The target is ribosomal silencing factor RsfS from a Bacillota bacterium.

Target sequence: MENSAQRGAKVAARAADWRKAEDVLILKMPEIMADTEYFVICSAPTDVQVRAIVNSITGAMADEGFEILRHEGRGTTNWVLLDYGNVVVHVFLEEDRRYYDLERLWADAERIAWA

Starting binder, 80 residues: MSEEEKVELLLKVLDELERKLKEAGADPKWIRFVQYLKKIVDPPPTEQIHFLLVKIVKGFKKQYGIDVSDLLEKLKEFYA

Predicted complex (target, then binder):
């Protein structure tokens, strides 16, 4: 059975995909990430697309009753971080995703199917 | 706090965390992980790295039993 955190991660991933985000991933985080269970990672090639994806995610998550706790990168498109507690969403400009390479940092993390 | 001061603060925390993990005998993959974070903190995605660092410091305290009180106090200065 899917818990609330996994449901939230899938809501975010599907909202990102709806707005054509690239390479949408859900990672099951290791225990060292404290109370964070999932990262959702995606990217887009332009500022406009990044903002559209962020808006799609925040709207969908709010509609499903998930409270946003923190929004880093507000006013920028390079790396936007949306903190929902047990789910954290990362929306990158494509080139910055390659530079920061978060999925390599968490290469051992399980990837969760969401489609 | 200036972006340069934020970077310096995060690097100091990462250096000390690396030292504590080595002393605790942590899995070498976590040493390499901390070393990689030091490389990407500049140029500054400092708020995002700060967020991650708060999470991992707490997690390493739980997993390895290290005293991180000084690290957490320093991380609070980021937004002071």
């Amino acid at each position: 059975m899917e818990n609330s955190a996994q449901r939230g991660a899938k809501v975010a991933a599907r909202a990102a995909d709806w707005r054509k985000a690239e390479d949408v991933l859900i990672l099951k985080m290791p225990e060292i990430m404290a109370d964070t269970e999932y990262f959702v990672i995606c990217s887009a090639p332009t500022d406009v697309q990044v903002r559209a994806i962020v808006n799609s995610i925040t709207g969908a998550m709010a509609d499903e009753g998930f409270e946003i706790l923190r929004h880093e990168g507000r006013g920028t498109t390079n790396w936007v971080l949306l903190d929902y507690g047990n789910v954290v969403v990362h929306v990158f400009l494509e080139e910055d995703r390659r530079y920061y390479d978060l999925e390599r940092l968490w290469a051992d993390a399980e990837r969760i199917a969401w489609a | 706090m200036s972006e340069e001061e934020k970077v310096e603060l995060l690097l100091k925390v990462l250096d000390e965390l690396e030292r504590k993990l080595k002393e605790a005998g942590a899995d070498p993959k976590w040493i390499r992980f901390v070393q990689y974070l030091k490389k990407i903190v500049d140029p500054p995605p400092t708020e995002q790295i700060h967020f991650l660092l708060v999470k991992i410091v707490k997690g390493f305290k739980k997993q390895y039993g290290i005293d991180v009180s000084d690290l957490l106090e320093k991380l609070k200065e980021f937004y002071a």

Every structure and every effect on binding described here is computed from models, not measured at the bench, so read each one as a prediction.

What happens when the starting design, our first baseline, takes I56L, K58E and L72F together? Binding is predicted to be weaker, and the baseline stays as it is. Position 56 is on the binder's third helix, where leucine rests against the target's M33 just as isoleucine does. E58, on the same helix, only grazes the target's A34, and position 72 on the fourth helix has no steady contact before or after. Elsewhere, the binder's K55 loses its packing against M33 and its Y79 loses a hydrogen bond to the target's R70, while W30 gains contact with the target's W106. The contacts don't show which change matters most.

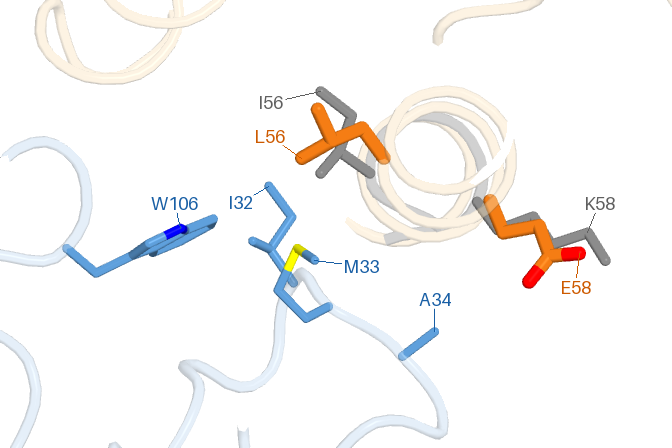
Close-up of I56L and K58E, with old side chains in gray, new ones in orange, and the target's I32, M33, A34 and W106 in blue. Dashes in these pictures mark polar contacts in a single prediction; the description keeps to bonds found in a majority of the models.

Does I56L fare differently in the company of S2N and E47G? This step is predicted to improve binding, and all three changes enter the baseline. In the old design, E47 at the start of helix 3 lies against the target's E72, an acid beside an acid. G47 drops that side chain, and its backbone now hydrogen-bonds to the target's R70. The neighboring H50 gains a hydrogen bond to R70 as well. Relief from the like charges is a plausible reason for the gain, though the three changes are not separated. L56 still packs on M33, and residue 2 touches nothing steadily in either form.

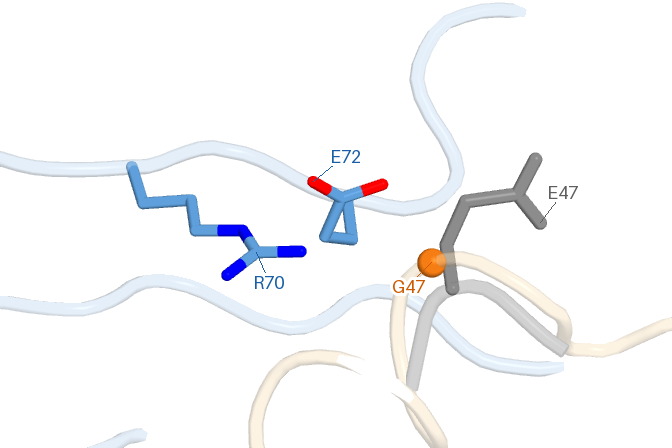
Close-up of E47G, with the target's R70 and E72.

What if F33 on helix 2 becomes leucine while Q63 on helix 3 becomes glutamate, F33L with Q63E? The predicted effect is positive, and both changes are carried forward. F33 packs on the target's L105 and W106; the smaller L33 keeps only W106. E63 stays against the target's I32, as Q63 did. On paper the interface has lost a contact, so the contacts don't explain the gain, and neither change can claim it alone.

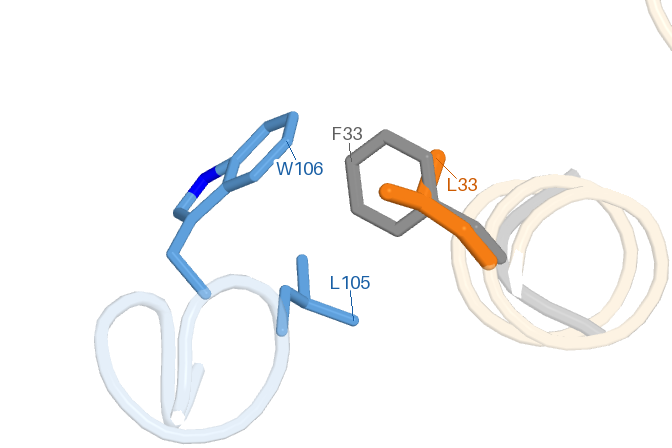
Close-up of F33L, with the target's L105 and W106.

Can an acid stand in for the tyrosine on the last helix, Y79E? Predicted binding is about the same, and the baseline keeps Y79. The tyrosine hydrogen-bonds to the target's R70 and E72 and also packs on R70, whereas E79 does little more than brush R70. Attraction between the acid and the basic R70 may make up for the contacts that disappear.

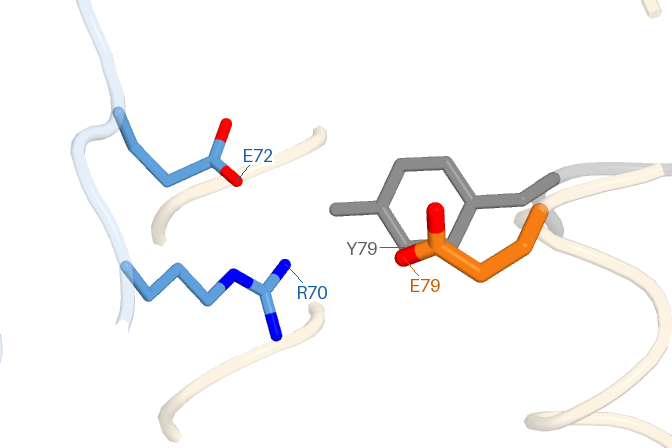
Close-up of Y79E, with the target's R70 and E72.

How does the middle of helix 3 respond to one added hydroxyl, F51Y? The answer is a large predicted loss, so F51 stays. The phenylalanine packs on the target's R70, L81, D83 and V88. Y51 forms a hydrogen bond to the target's T36 and packs on F39, L81 and V88, but it lets go of R70 and D83. The binder's L52 also loses its packing on the target's W79, and Y79 loses its hydrogen bond to E72. A likely reason is that a polar hydroxyl sits poorly beside greasy residues such as L81 and V88, and the new bond does not repay the cost.

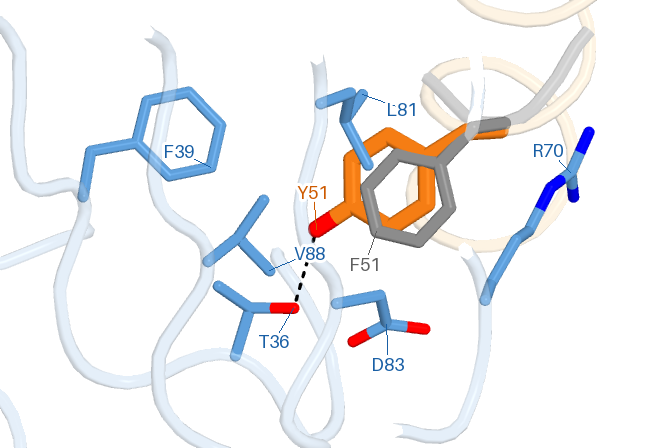
Close-up of F51Y, with the target's T36, F39, R70, L81, D83 and V88.

Does F51Y behave differently when L37N and G59A come with it? Binding is again predicted to be much weaker, and the baseline is unchanged. This time Y51 keeps all four of the phenylalanine's partners, R70, L81, D83 and V88, without the bond to T36. N37 on helix 2 gives up a faint touch on the target's L105, while A59 on helix 3 packs on I32, which G59 only grazes. L56 also picks up W106. With the packing at 51 intact, the added polarity remains a reasonable suspect, but the shares of N37 and A59 are unknown.

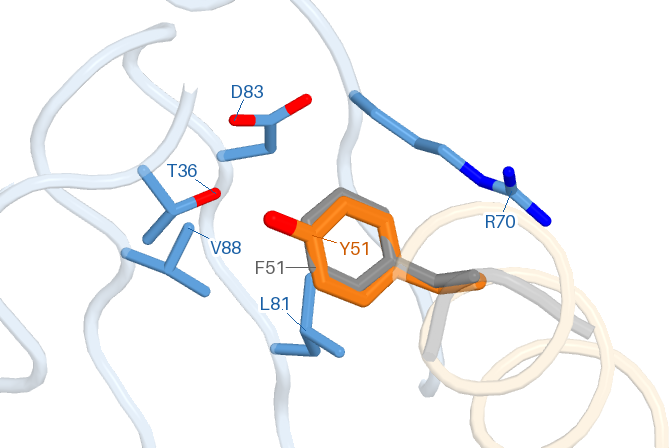
Close-up of F51Y in this combination, with the target's T36, R70, L81, D83 and V88.

What about a flexible, greasy side chain at the same place, F51M? This change is predicted to impair binding, so phenylalanine stays in the baseline. M51 holds on to the target's R70 and L81 but loses D83 and V88. Nearby, the binder's K55 forms a salt bridge with D83 and packs on V88, and W30 reaches the target's P30, yet Y79 loses its hydrogen bonds to R70 and E72. Methionine has no aromatic ring, and it probably fills this spot less completely.

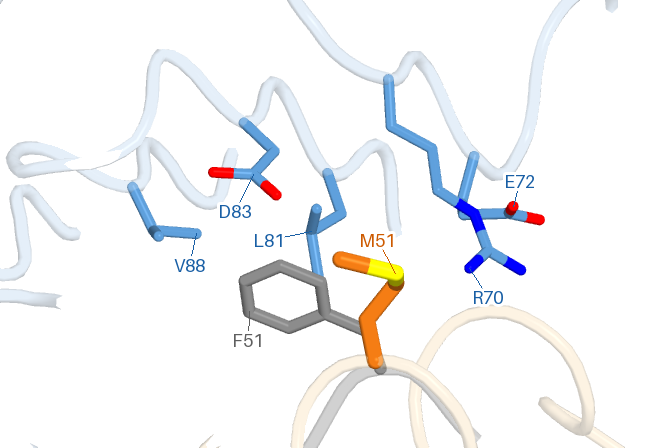
Close-up of F51M, with the target's R70, E72, L81, D83 and V88.

Would a larger side chain do more at position 56, L56F? The predicted effect is negative, and L56 stays. F56 keeps M33 and adds the target's W106, but the binder's L33 loses its own packing on W106. The bulkier ring seems to take over a surface that L33 already uses, so the added contact is more a trade than a gain.

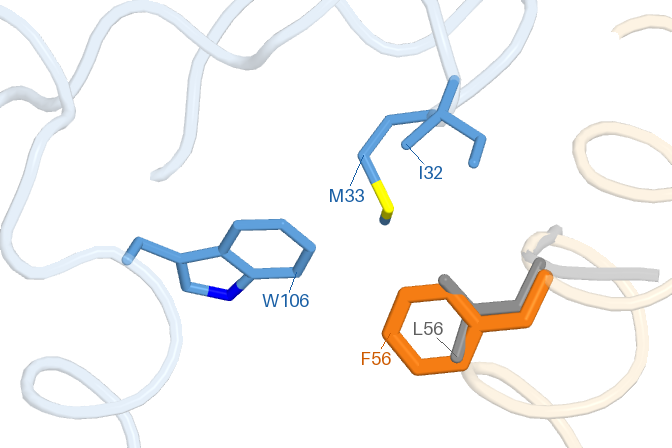
Close-up of L56F, with the target's I32, M33 and W106.

And if L56F is paired with Q48R, one helix-3 neighbor gaining a positive charge? The result is a large predicted loss, and neither change is kept. R48 still packs on the target's E72, W79 and L81 and still hydrogen-bonds to the backbone of W79, exactly as Q48 does. F56 again meets W106 at L33's expense. Since L56F alone costs less, the arginine may add harm of its own, but the contacts don't show how.

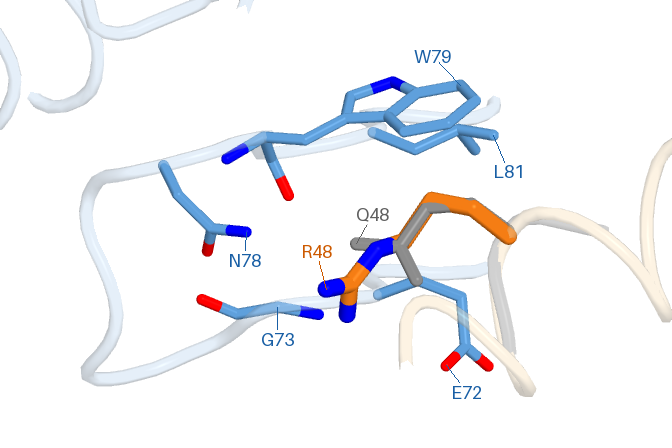
Close-up of Q48R, with the target's E72, G73, N78, W79 and L81.

Can Q48 be shortened without changing its chemistry, as in Q48N, here together with L37E? Predicted binding is far weaker, and the baseline holds. N48 keeps the hydrogen bond to the backbone of W79 and the packing on W79 and L81, but no longer reaches E72; the shorter side chain is a simple explanation for that. E37 loses the slight touch on L105, and L56 gains W106. The step doesn't reveal how the loss divides between the two changes.

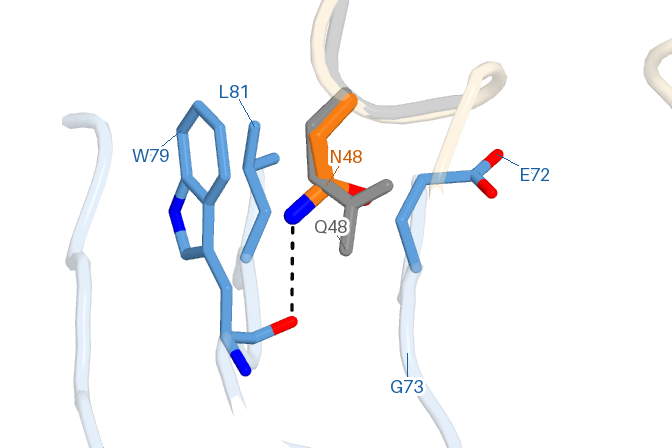
Close-up of Q48N, with the target's E72, G73, W79 and L81.

What do I49L, L56F and E63W do as a set on helix 3? Together they are predicted to impair binding, and none is carried forward. I49 packs on the target's W79, while L49 has no steady contact. F56 repeats its pattern, gaining W106 as L33 loses it. W63 adds the target's E31 to the I32 contact that E63 already has, and Y79 no longer packs on R70. L56F is unfavorable by itself, so it may account for much of this; the other two remain unresolved.

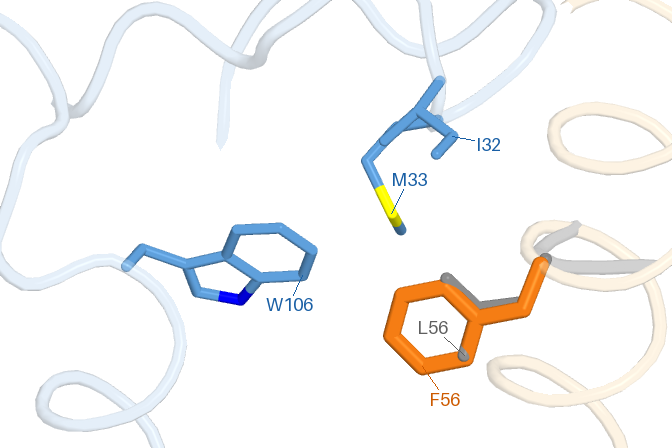
Close-up of L56F in this combination, with the target's I32, M33 and W106.

Could a slimmer partner at position 56 make room for tyrosine at 51, F51Y with L56M? A large loss is predicted, and the baseline is left alone. Y51 again bonds to T36 and packs on F39, L81 and V88, without R70 or D83. M56 only skims I32 and M33, a weaker hold than L56 has on M33. K55 also loses its hydrogen bond to T36, and Y79 its packing on R70. F51Y alone already brings a large predicted loss, so the hydroxyl remains the likeliest problem, with M56's part uncertain.

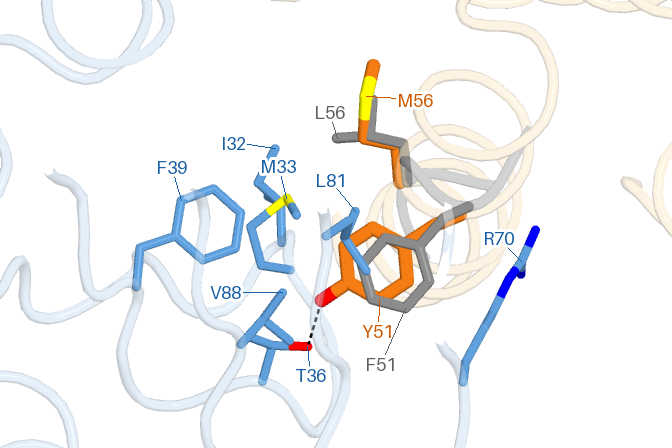
Close-up of F51Y and L56M, with the target's I32, M33, T36, F39, R70, L81 and V88.

What if two glycines on helix 3 gain side chains, G47L and G59E? Binding is predicted to be much weaker, and both glycines stay. In the baseline, G47's backbone bonds to R70 and G59 lies just within reach of I32. For the variant, the model doesn't settle on an arrangement it can trust, so there are no new contacts to interpret, and no way to say which glycine matters more.

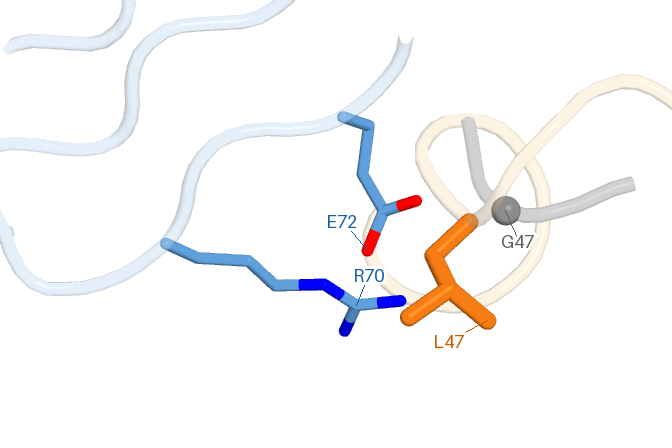
Close-up of G47L laid onto the earlier design's pose, with the target's R70 and E72.

Does the histidine near R70 matter, if it alone becomes valine, H50V? The change brings a predicted loss, and H50 stays. The histidine hydrogen-bonds to the target's R70; V50 touches nothing steadily, and the bond from G47's backbone to R70 goes too. Valine's side chain cannot hydrogen-bond, which fits the result.

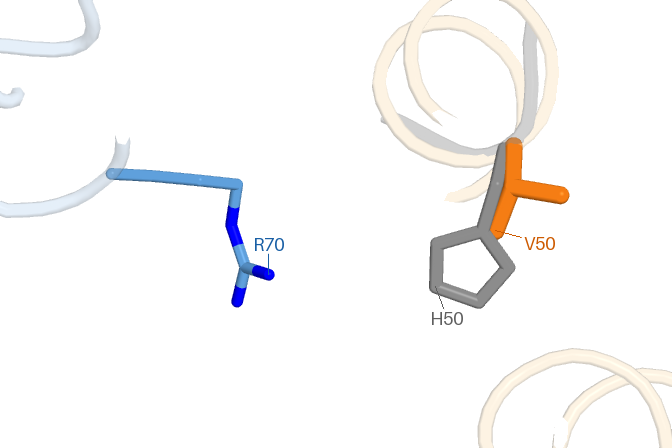
Close-up of H50V, with the target's R70.

How does the binder take to K29I, W30L and Y64V? Predicted binding is weaker, and all three are set aside. K29 on helix 2 barely meets the target's D108, and I29 doesn't meet it at all. W30 packs on I32 and W106, but L30 reaches only I32, probably because it is smaller. Position 64 has no steady contact either way. K55 gains a salt bridge with the target's D35, yet E63 now sits near E31, a like charge, and Y36 loses its hydrogen bond to the backbone of Y99. Y79's packing on R70 goes as well. The three effects can't be told apart.

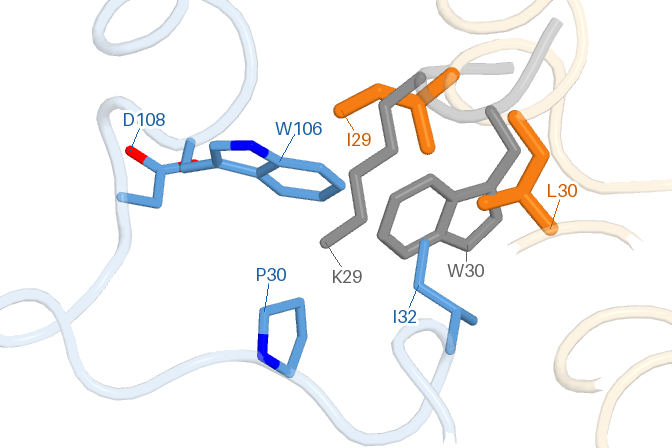
Close-up of W30L and K29I, with the target's P30, I32, W106 and D108.

What remains if Q48 is cut back to alanine, alongside K29Q and G59R? The predicted effect is strongly negative, and the baseline stands. A48 still packs on W79 and L81 but loses E72 and the hydrogen bond to W79's backbone, which alanine's side chain cannot make. R59 bonds to the backbone of I32 and packs on I32 and M33, while Q29 loses K29's light touch on D108. The whole binder shifts, and G47's bond to R70, I49's packing on W79 and K55's packing on M33 all go. With so much moving, no single change can be blamed.

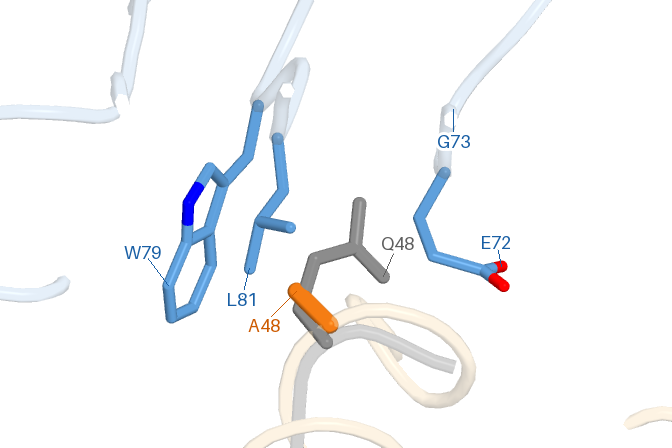
Close-up of Q48A, with the target's E72, G73, W79 and L81.

Can the loop before helix 3 do without its proline, P45V? This change is predicted to improve binding, and V45 joins the baseline. Valine packs on the target's W79 and Y100 just as proline does. W30 gains P30, while Y79 loses its packing on R70 and its hydrogen bond to E72. The contacts alone don't account for the gain.

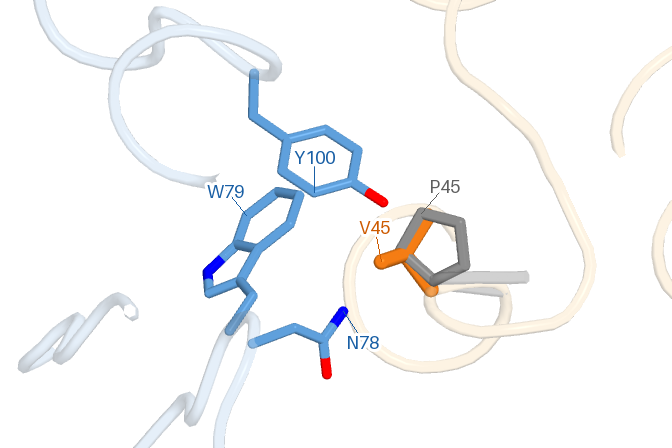
Close-up of P45V, with the target's N78, W79 and Y100.

That last baseline is the overall best. It carries S2N, F33L, P45V, E47G, I56L and Q63E, and its predicted binding is far stronger than the starting design's.

Final design: MNEEEKVELLLKVLDELERKLKEAGADPKWIRLVQYLKKIVDPPVTGQIHFLLVKLVKGFKKEYGIDVSDLLEKLKEFYA

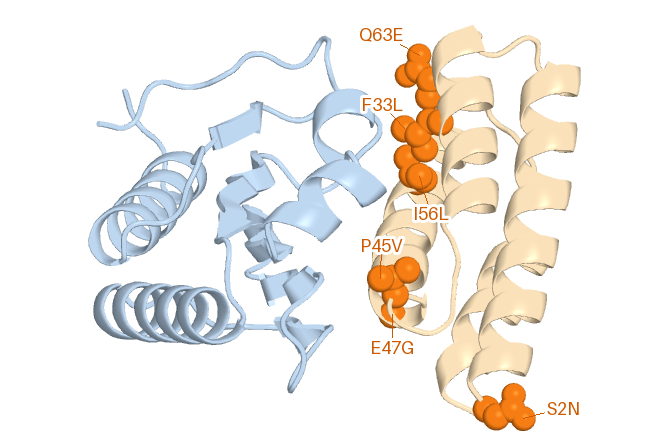
The whole final complex, with the target in pale blue, the binder in pale orange, and the side chains that differ from the start as orange spheres.

So what does this target want from a binder? The predictions favor a third helix that carries most of the interface. At its center, position 51 calls for phenylalanine against R70, L81, D83 and V88: tyrosine brings a large predicted loss even alone, and methionine a smaller one. Position 56 suits leucine against M33; phenylalanine there competes with L33 for W106. Position 50 needs a side chain that can hydrogen-bond to R70, as histidine does.

Other lessons are less certain because changes came together. Glutamine looks well suited to position 48, where it meets E72, W79 and L81; arginine, asparagine and alanine all appear in steps with large predicted losses, but never alone. Glycine at 47 seems preferable to an acid facing E72 or to a bulky leucine. Tryptophan at 30 and leucine at 33 give helix 2 its greasy contacts with the loops around I32 and W106, and valine at 45 serves W79 and Y100 better than proline in the predictions. Position 79 is more forgiving, since glutamate does about as well as tyrosine beside R70.

What to avoid, then, is polarity added at position 51, extra bulk at 56, and acids placed against the target's own acids. A new contact is not enough by itself: several steps gain one and are still predicted to bind less well.